Researcher: The binder covers an exposed strand, its flanking loops and a neighbouring helical patch on a GWxTD domain-containing protein from Acidobacteriota.

The target sequence is: MTALPARIGLSLATAAFAVGLFQAVPATAQEPLADSVYRHWLSQDVAYIIGDDERGAFLALQTDDERKRFAEQFWERRDPTPDTPENEAKAEHFRRIAYANSRFGSTFEGRAPGWMTQQGRIYIQFGPPDELEAHPSGGLSPSGFDNADPYEIWTYRPGARPSSGTVIFVDPGGAGNYRVLKQTMSR

The starting minibinder is: MYKIDYYYKLVNEDGEWRLKITIELYDPDSDSPVTIEFEAPPIKNYSDLEYFLDELLESLSDKYGDDIIDEFDDVFDKILEFFNKMVER

Predicted structure:
Amino acid sequence: MTALPARIGLSLATAAFAVGLFQAVPATAQEPLADSVYRHWLSQDVAYIIGDDERGAFLALQTDDERKRFAEQFWERRDPTPDTPENEAKAEHFRRIAYANSRFGSTFEGRAPGWMTQQGRIYIQFGPPDELEAHPSGGLSPSGFDNADPYEIWTYRPGARPSSGTVIFVDPGGAGNYRVLKQTMSR
Amino acid sequence: MYKIDYYYKLVNEDGEWRLKITIELYDPDSDSPVTIEFEAPPIKNYSDLEYFLDELLESLSDKYGDDIIDEFDDVFDKILEFFNKMVER
Repeated sequence: MTALPARIGLSLATAAFAVGLFQAVPATAQEPLADSVYRHWLSQDVAYIIGDDERGAFLALQTDDERKRFAEQFWERRDPTPDTPENEAKAEHFRRIAYANSRFGSTFEGRAPGWMTQQGRIYIQFGPPDELEAHPSGGLSPSGFDNADPYEIWTYRPGARPSSGTVIFVDPGGAGNYRVLKQTMSR
Repeated sequence: MYKIDYYYKLVNEDGEWRLKITIELYDPDSDSPVTIEFEAPPIKNYSDLEYFLDELLESLSDKYGDDIIDEFDDVFDKILEFFNKMVER
């Protein structure tokens, strides 16, 4: 197919092709993030996994070429198998976003997409739990926790993962809007 | 007429998923609920889980009437969706 990404880059290059001079390149030769194909990368794609230093470095970038290289390097630092073309950490991250949107989302009366819900955030940050105990009618858990509203207990066992602990979600009033009641996750 | 409470637990052990469903039936004339526990065989694929849940639903309907079916339809769909997305990743 035609080199559309290169043509986008050529559009940016034509912004630098100011006739005349040598005129000083206008300050507007920068590529504002708001108009970029990367405008949602920081606030959505990697929102839950990017570090504060990385966030600051990304926001300082001036061009989409810089943003592209930054995003490539961001995933390369996280690649568990650098000898293969696939980056399993990247694939898992986007699988988690898709799962959150499928499982935790609701459009009833303008509710947030699943990745923005508290269940979505925990799932994207920590992945699938090792144990899920669901109480759709509330009531007493064998663990001793008791609640009149629907709730779920997610357990992350120590071992092969960097974080372990328990997250309890409650759905106040049974409205389908699960919220973290208690979290004992260690990172 | 029974008041029905239920919960379920999905557990991954050594790469195998297990499902336990607990049903508590409250008879208004009794001080204690009847607790019924179902534990699926180790679940290897979506079709095995779907078969188990279908058989369980039929068994519950036969023993306790159709009201139990209404309580479980959404729950079973959620269990199947979780398994399909978690196990096939």

How do they fit together?

Modeller: The binder's first strand pairs with the target's strand from Asp130 to His135, while its second helix lies against the target's Tyr99, Tyr123 and Leu132. All structures and effects here are computed predictions, not measurements. The binder ends at position 89, so higher numbers always mean target residues. Each variant is compared with the incumbent, the best design so far.

Researcher: Up, down or flat: predicted binding after N12P and E13F?

Modeller: Down. Asn12, on the first strand, loses its backbone hydrogen bonds to Asp130 and Arg157, and Phe13 finds no steady partner. Proline lacks an amide hydrogen and may disrupt the pairing, though its effect isn't isolated.

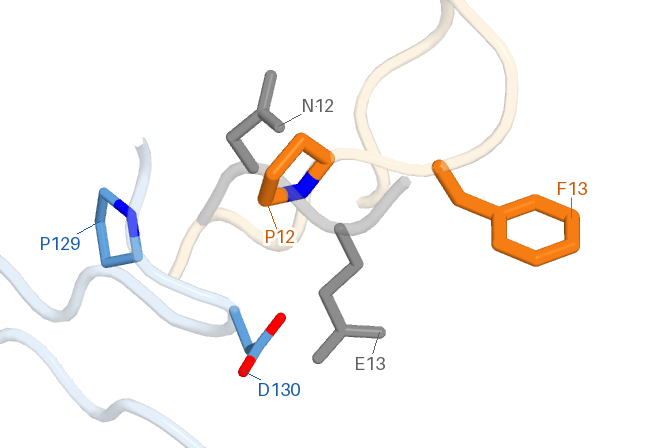
N12P and E13F near the target's Pro129 and Asp130, with old side chains gray (overlaid on the new pose), new ones orange and target residues blue. The close-ups each come from a single predicted structure, whose polar contacts are dashed; some don't hold up in repeat predictions, and the text doesn't count them.

Researcher: Say we engineer in Y8L, N12D and R89I. Gain, loss or no real change?

Modeller: A predicted loss. Leu8 keeps the strand's backbone bond to Ala134 but lacks tyrosine's packing against it and Leu132. Asp12 loses the Arg157 bond and puts negative charge beside Asp130. At the tail, Ile89 trades Arg95 for Tyr99. The pose also shifts, so blame is hard to assign.

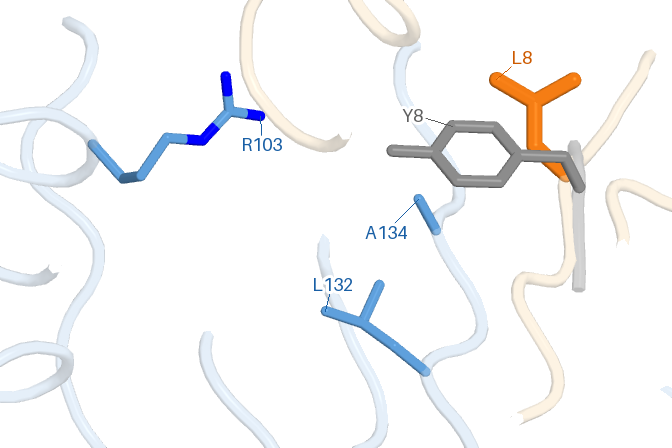
Y8L with the target's Arg103, Leu132 and Ala134.

Researcher: What happens with Y64W, F82N and R89N?

Modeller: Binding probably stays level. Position 64, in the first helix, has no steady target contact either way. Asn82, in the second, only grazes Leu132, where phenylalanine packed, but Met86 now reaches that leucine. Asn89 removes a positive charge near Arg95, along with most of that contact.

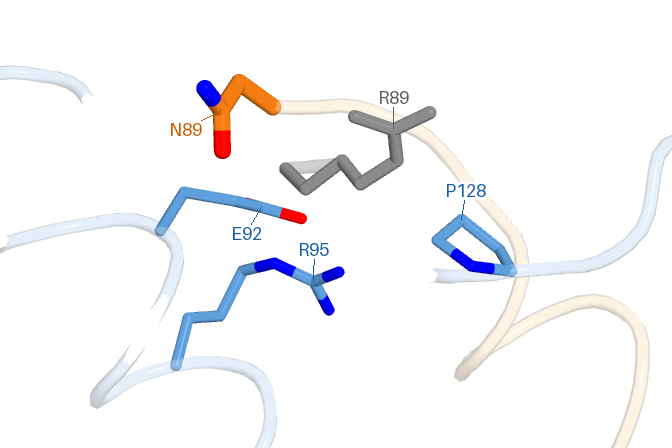
R89N with the target's Glu92, Arg95 and Pro128.

Researcher: Claim: the variant with D5G and N12E binds about as well as the incumbent. True or false?

Modeller: True, as modelled. Strand position 5 just brushes Ser137 either way. Glu12 keeps both backbone bonds and adds a salt bridge to Arg157, perhaps offset by repulsion from Asp130.

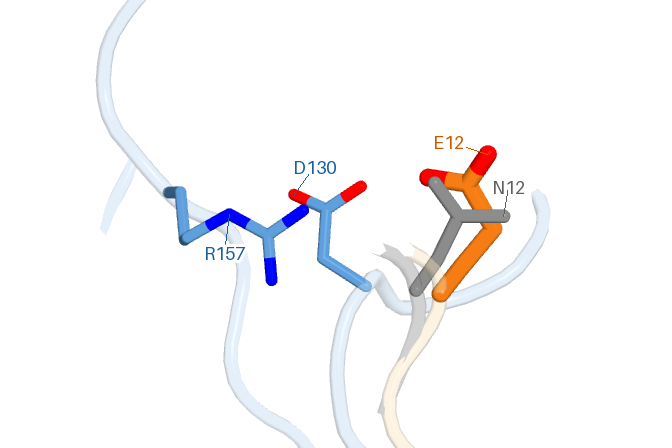
N12E with the target's Asp130 and Arg157.

Researcher: Is Y7F harmful or helpful?

Modeller: Neither, the prediction suggests. The ring on this strand position still rests on His135 and Pro142 and adds Glu133, while Tyr8 loses Leu132. The hydroxyl seems dispensable.

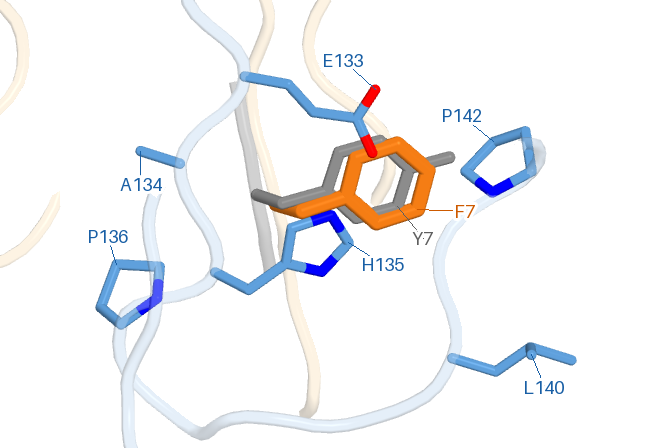
Y7F with the target's Glu133 to Pro136, Leu140 and Pro142.

Researcher: Where does the variant with K9A and E13K land relative to the incumbent?

Modeller: On par, computationally. Ala9 still touches Glu133 but gives up lysine's salt bridge to Glu131, and Lys13 has no lasting contact. That bridge appears inessential, as exposed ones often are.

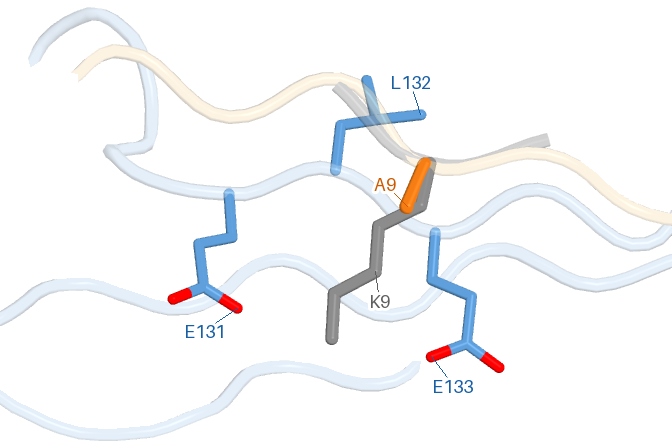
K9A with the target's Glu131, Leu132 and Glu133.

Researcher: Does predicted binding go up, go down or stay flat after R89E?

Modeller: Flat. The terminal residue leaves Arg95 and only skims Arg103. Removing the like-charge pairing also removes packing, which may explain the lack of benefit.

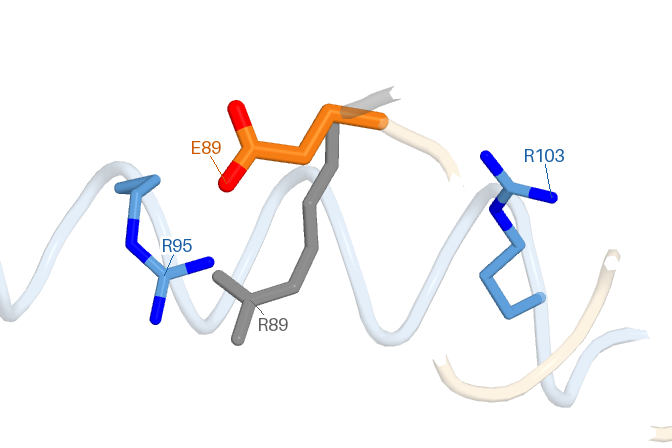
R89E with the target's Arg95 and Arg103, the old binder overlaid on the new pose.

Researcher: Suppose we introduce Y7A, V11I and F82N. Gain, loss or no real change?

Modeller: A predicted gain, making this the incumbent. Ala7 keeps His135 and exchanges Pro142 for Leu140, which the binder's Glu24 now touches too. A smaller side chain may let that target loop settle closer. Ile11 lies against Glu131 as valine did. Asn82 swaps packing on Leu132 for a hydrogen bond to Arg103, and Met86 covers the leucine. F82N also appeared in a level variant, and no single mutation can take the credit.

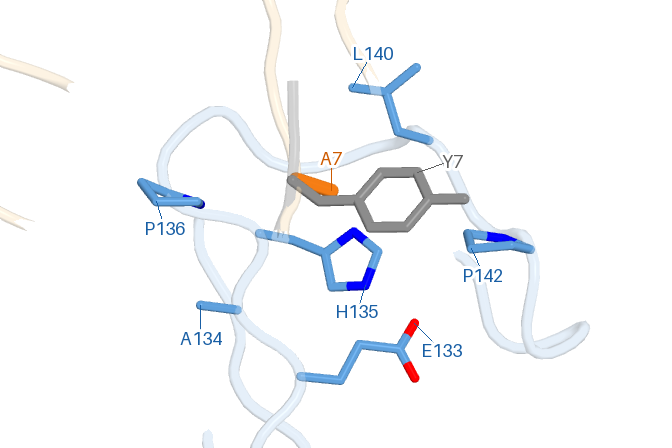
Y7A with the target's Glu133 to Pro136, Leu140 and Pro142.

Researcher: What happens when the binder carries Y8H and I11N?

Modeller: Binding is expected to hold steady. His8 preserves both the backbone bond and the packing with Ala134, so another ring seems acceptable. Asn11 exchanges contact with Glu131 for a hydrogen bond to Arg157.

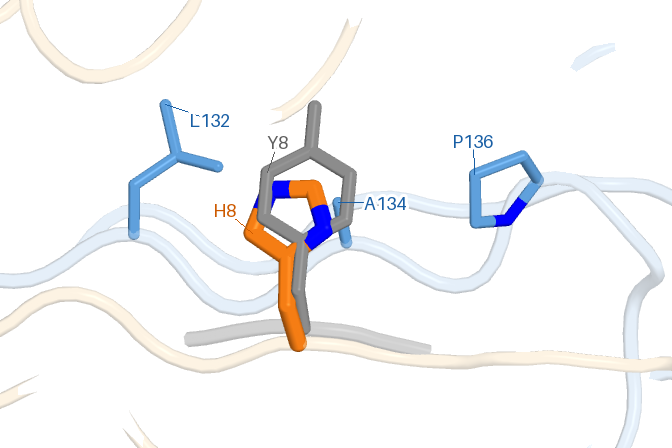
Y8H with the target's Leu132, Ala134 and Pro136.

Researcher: True or false: with D5K and E88G, the variant and the incumbent bind about equally?

Modeller: False; the variant is predicted to bind better and becomes the incumbent. Lys5 extends from Ser137 to Leu140, and the binder's Tyr6 gains a backbone hydrogen bond with Ser137. In the tail, Glu88 had a salt bridge to Arg95 but sat near the like-charged Glu92. Gly88 drops both and forms a backbone hydrogen bond with Arg95. Either end of the interface could be responsible.

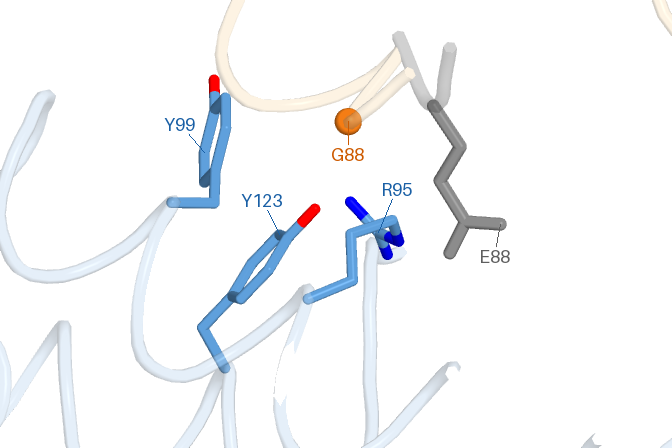
E88G with the target's Arg95, Tyr99 and Tyr123, the old binder overlaid on the new pose.

Researcher: Are A7P, K85R and M86N together harmful or helpful?

Modeller: Very harmful, by the prediction. Pro7 loses Leu140, and the Tyr6 and Gly88 hydrogen bonds disappear. On the helix, Arg85 packs against Arg103 instead of Tyr99 and Phe104. Asn86 keeps Leu132 and bonds with Tyr99, but lacks methionine's reach to Pro129 and Glu131. Proline may distort the strand while the helix loses nonpolar contact; their shares are unknown.

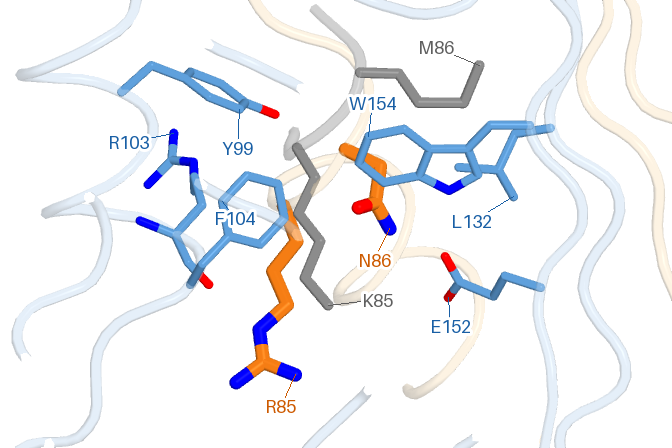
M86N and K85R with the target's Tyr99, Arg103, Phe104, Leu132, Glu152 and Trp154, the old binder overlaid on the new pose.

Researcher: Where does E24K land against the incumbent?

Modeller: Level, in the model. This second-strand residue touches Leu140 with either charge, suggesting that the side chain's carbon stem is what counts.

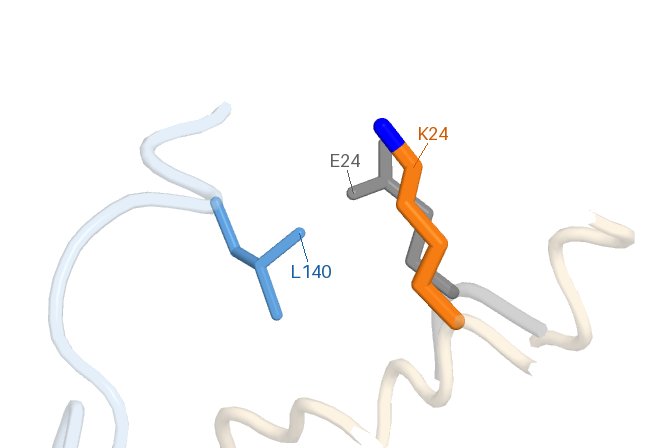
E24K with the target's Leu140.

Researcher: Up, down or flat for Y6F?

Modeller: Predicted flat. Phe6 loses the packing against Pro136 but retains the backbone bond with Ser137, which evidently needs no tyrosine hydroxyl. The binder's Lys85 also picks up Tyr123 and Trp154.

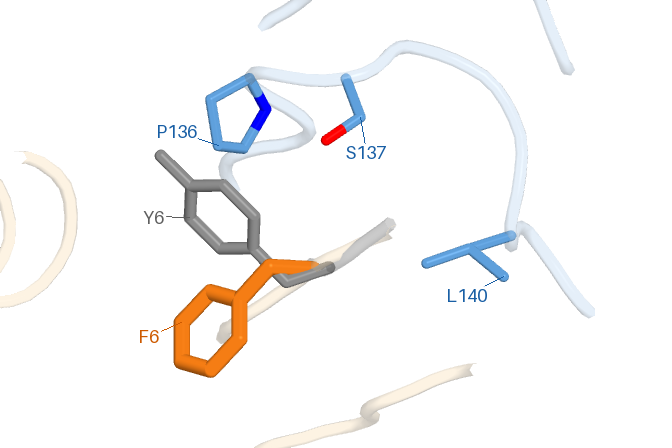
Y6F with the target's Pro136, Ser137 and Leu140.

Researcher: Say we make L25V, E71R and N84A. Gain, loss or no real change?

Modeller: No real change is predicted. Positions 25, in the second strand, and 71, in the second helix, have no steady target contact before or after. Ala84 loses a backbone hydrogen bond with Tyr99, as does Lys85, so those bonds seem expendable.

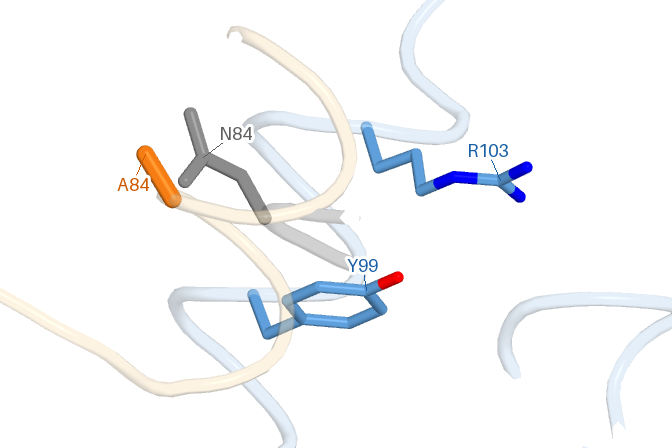
N84A with the target's Tyr99 and Arg103.

Researcher: What happens to binding with K85L?

Modeller: It probably improves, and this variant takes over. Lysine already lay against Tyr99 and Phe104. Leucine keeps both, adds Tyr123, Pro129 and Trp154, and gains a backbone hydrogen bond with Tyr123. Asn82 also regains its bond to Arg103. This lone mutation earns the credit, plausibly because a branched, uncharged side chain suits an aromatic pocket without the cost of burying a charge.

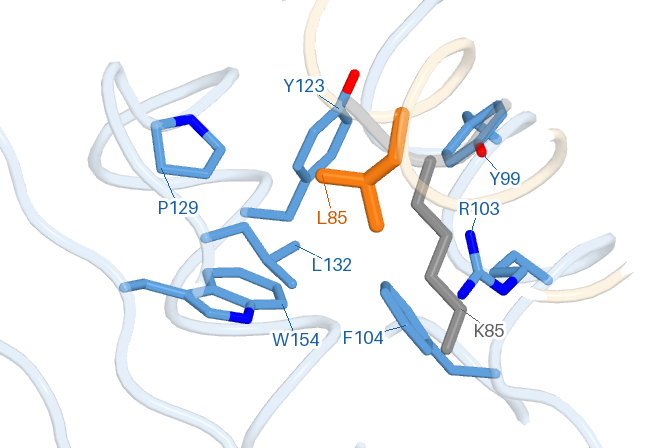
K85L with the target's Tyr99, Arg103, Phe104, Tyr123, Pro129, Leu132 and Trp154.

Researcher: Which design is best overall?

Modeller: That one, carrying D5K, Y7A, V11I, F82N, K85L and E88G. It is predicted to bind far better than the start, with a confidently modelled interface.

Its sequence is: MYKIKYAYKLINEDGEWRLKITIELYDPDSDSPVTIEFEAPPIKNYSDLEYFLDELLESLSDKYGDDIIDEFDDVFDKILENFNLMVGR

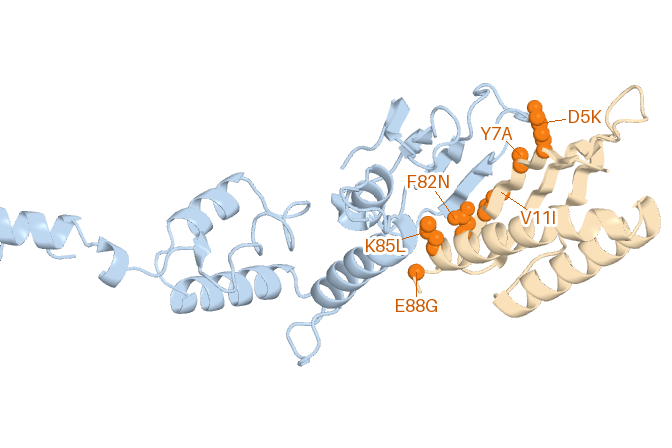
The final complex, target pale blue and binder pale orange, with side chains that differ from the start as orange spheres.

Researcher: So what does this target want from a binder?

Modeller: The predictions favor a strand whose positions 8, 10 and 12 pair through the backbone with the target's Ala134, Leu132 and Asp130, with a ring at 8. On the helix they favor leucine at 85 in the aromatic pocket, the clearest single lesson, beside methionine at 86 covering Pro129 to Leu132.

Lys5 and Ala7 against Leu140, Ile11 against Glu131, Asn82 near Arg103 and Gly88 by Arg95 are favored too, though only as parts of combinations. Charge changes at 9, 24 and 89 appear to matter little. On evidence from combined mutations, avoid proline in the pairing strand, Leu8 with Asp12, and Arg85 with Asn86.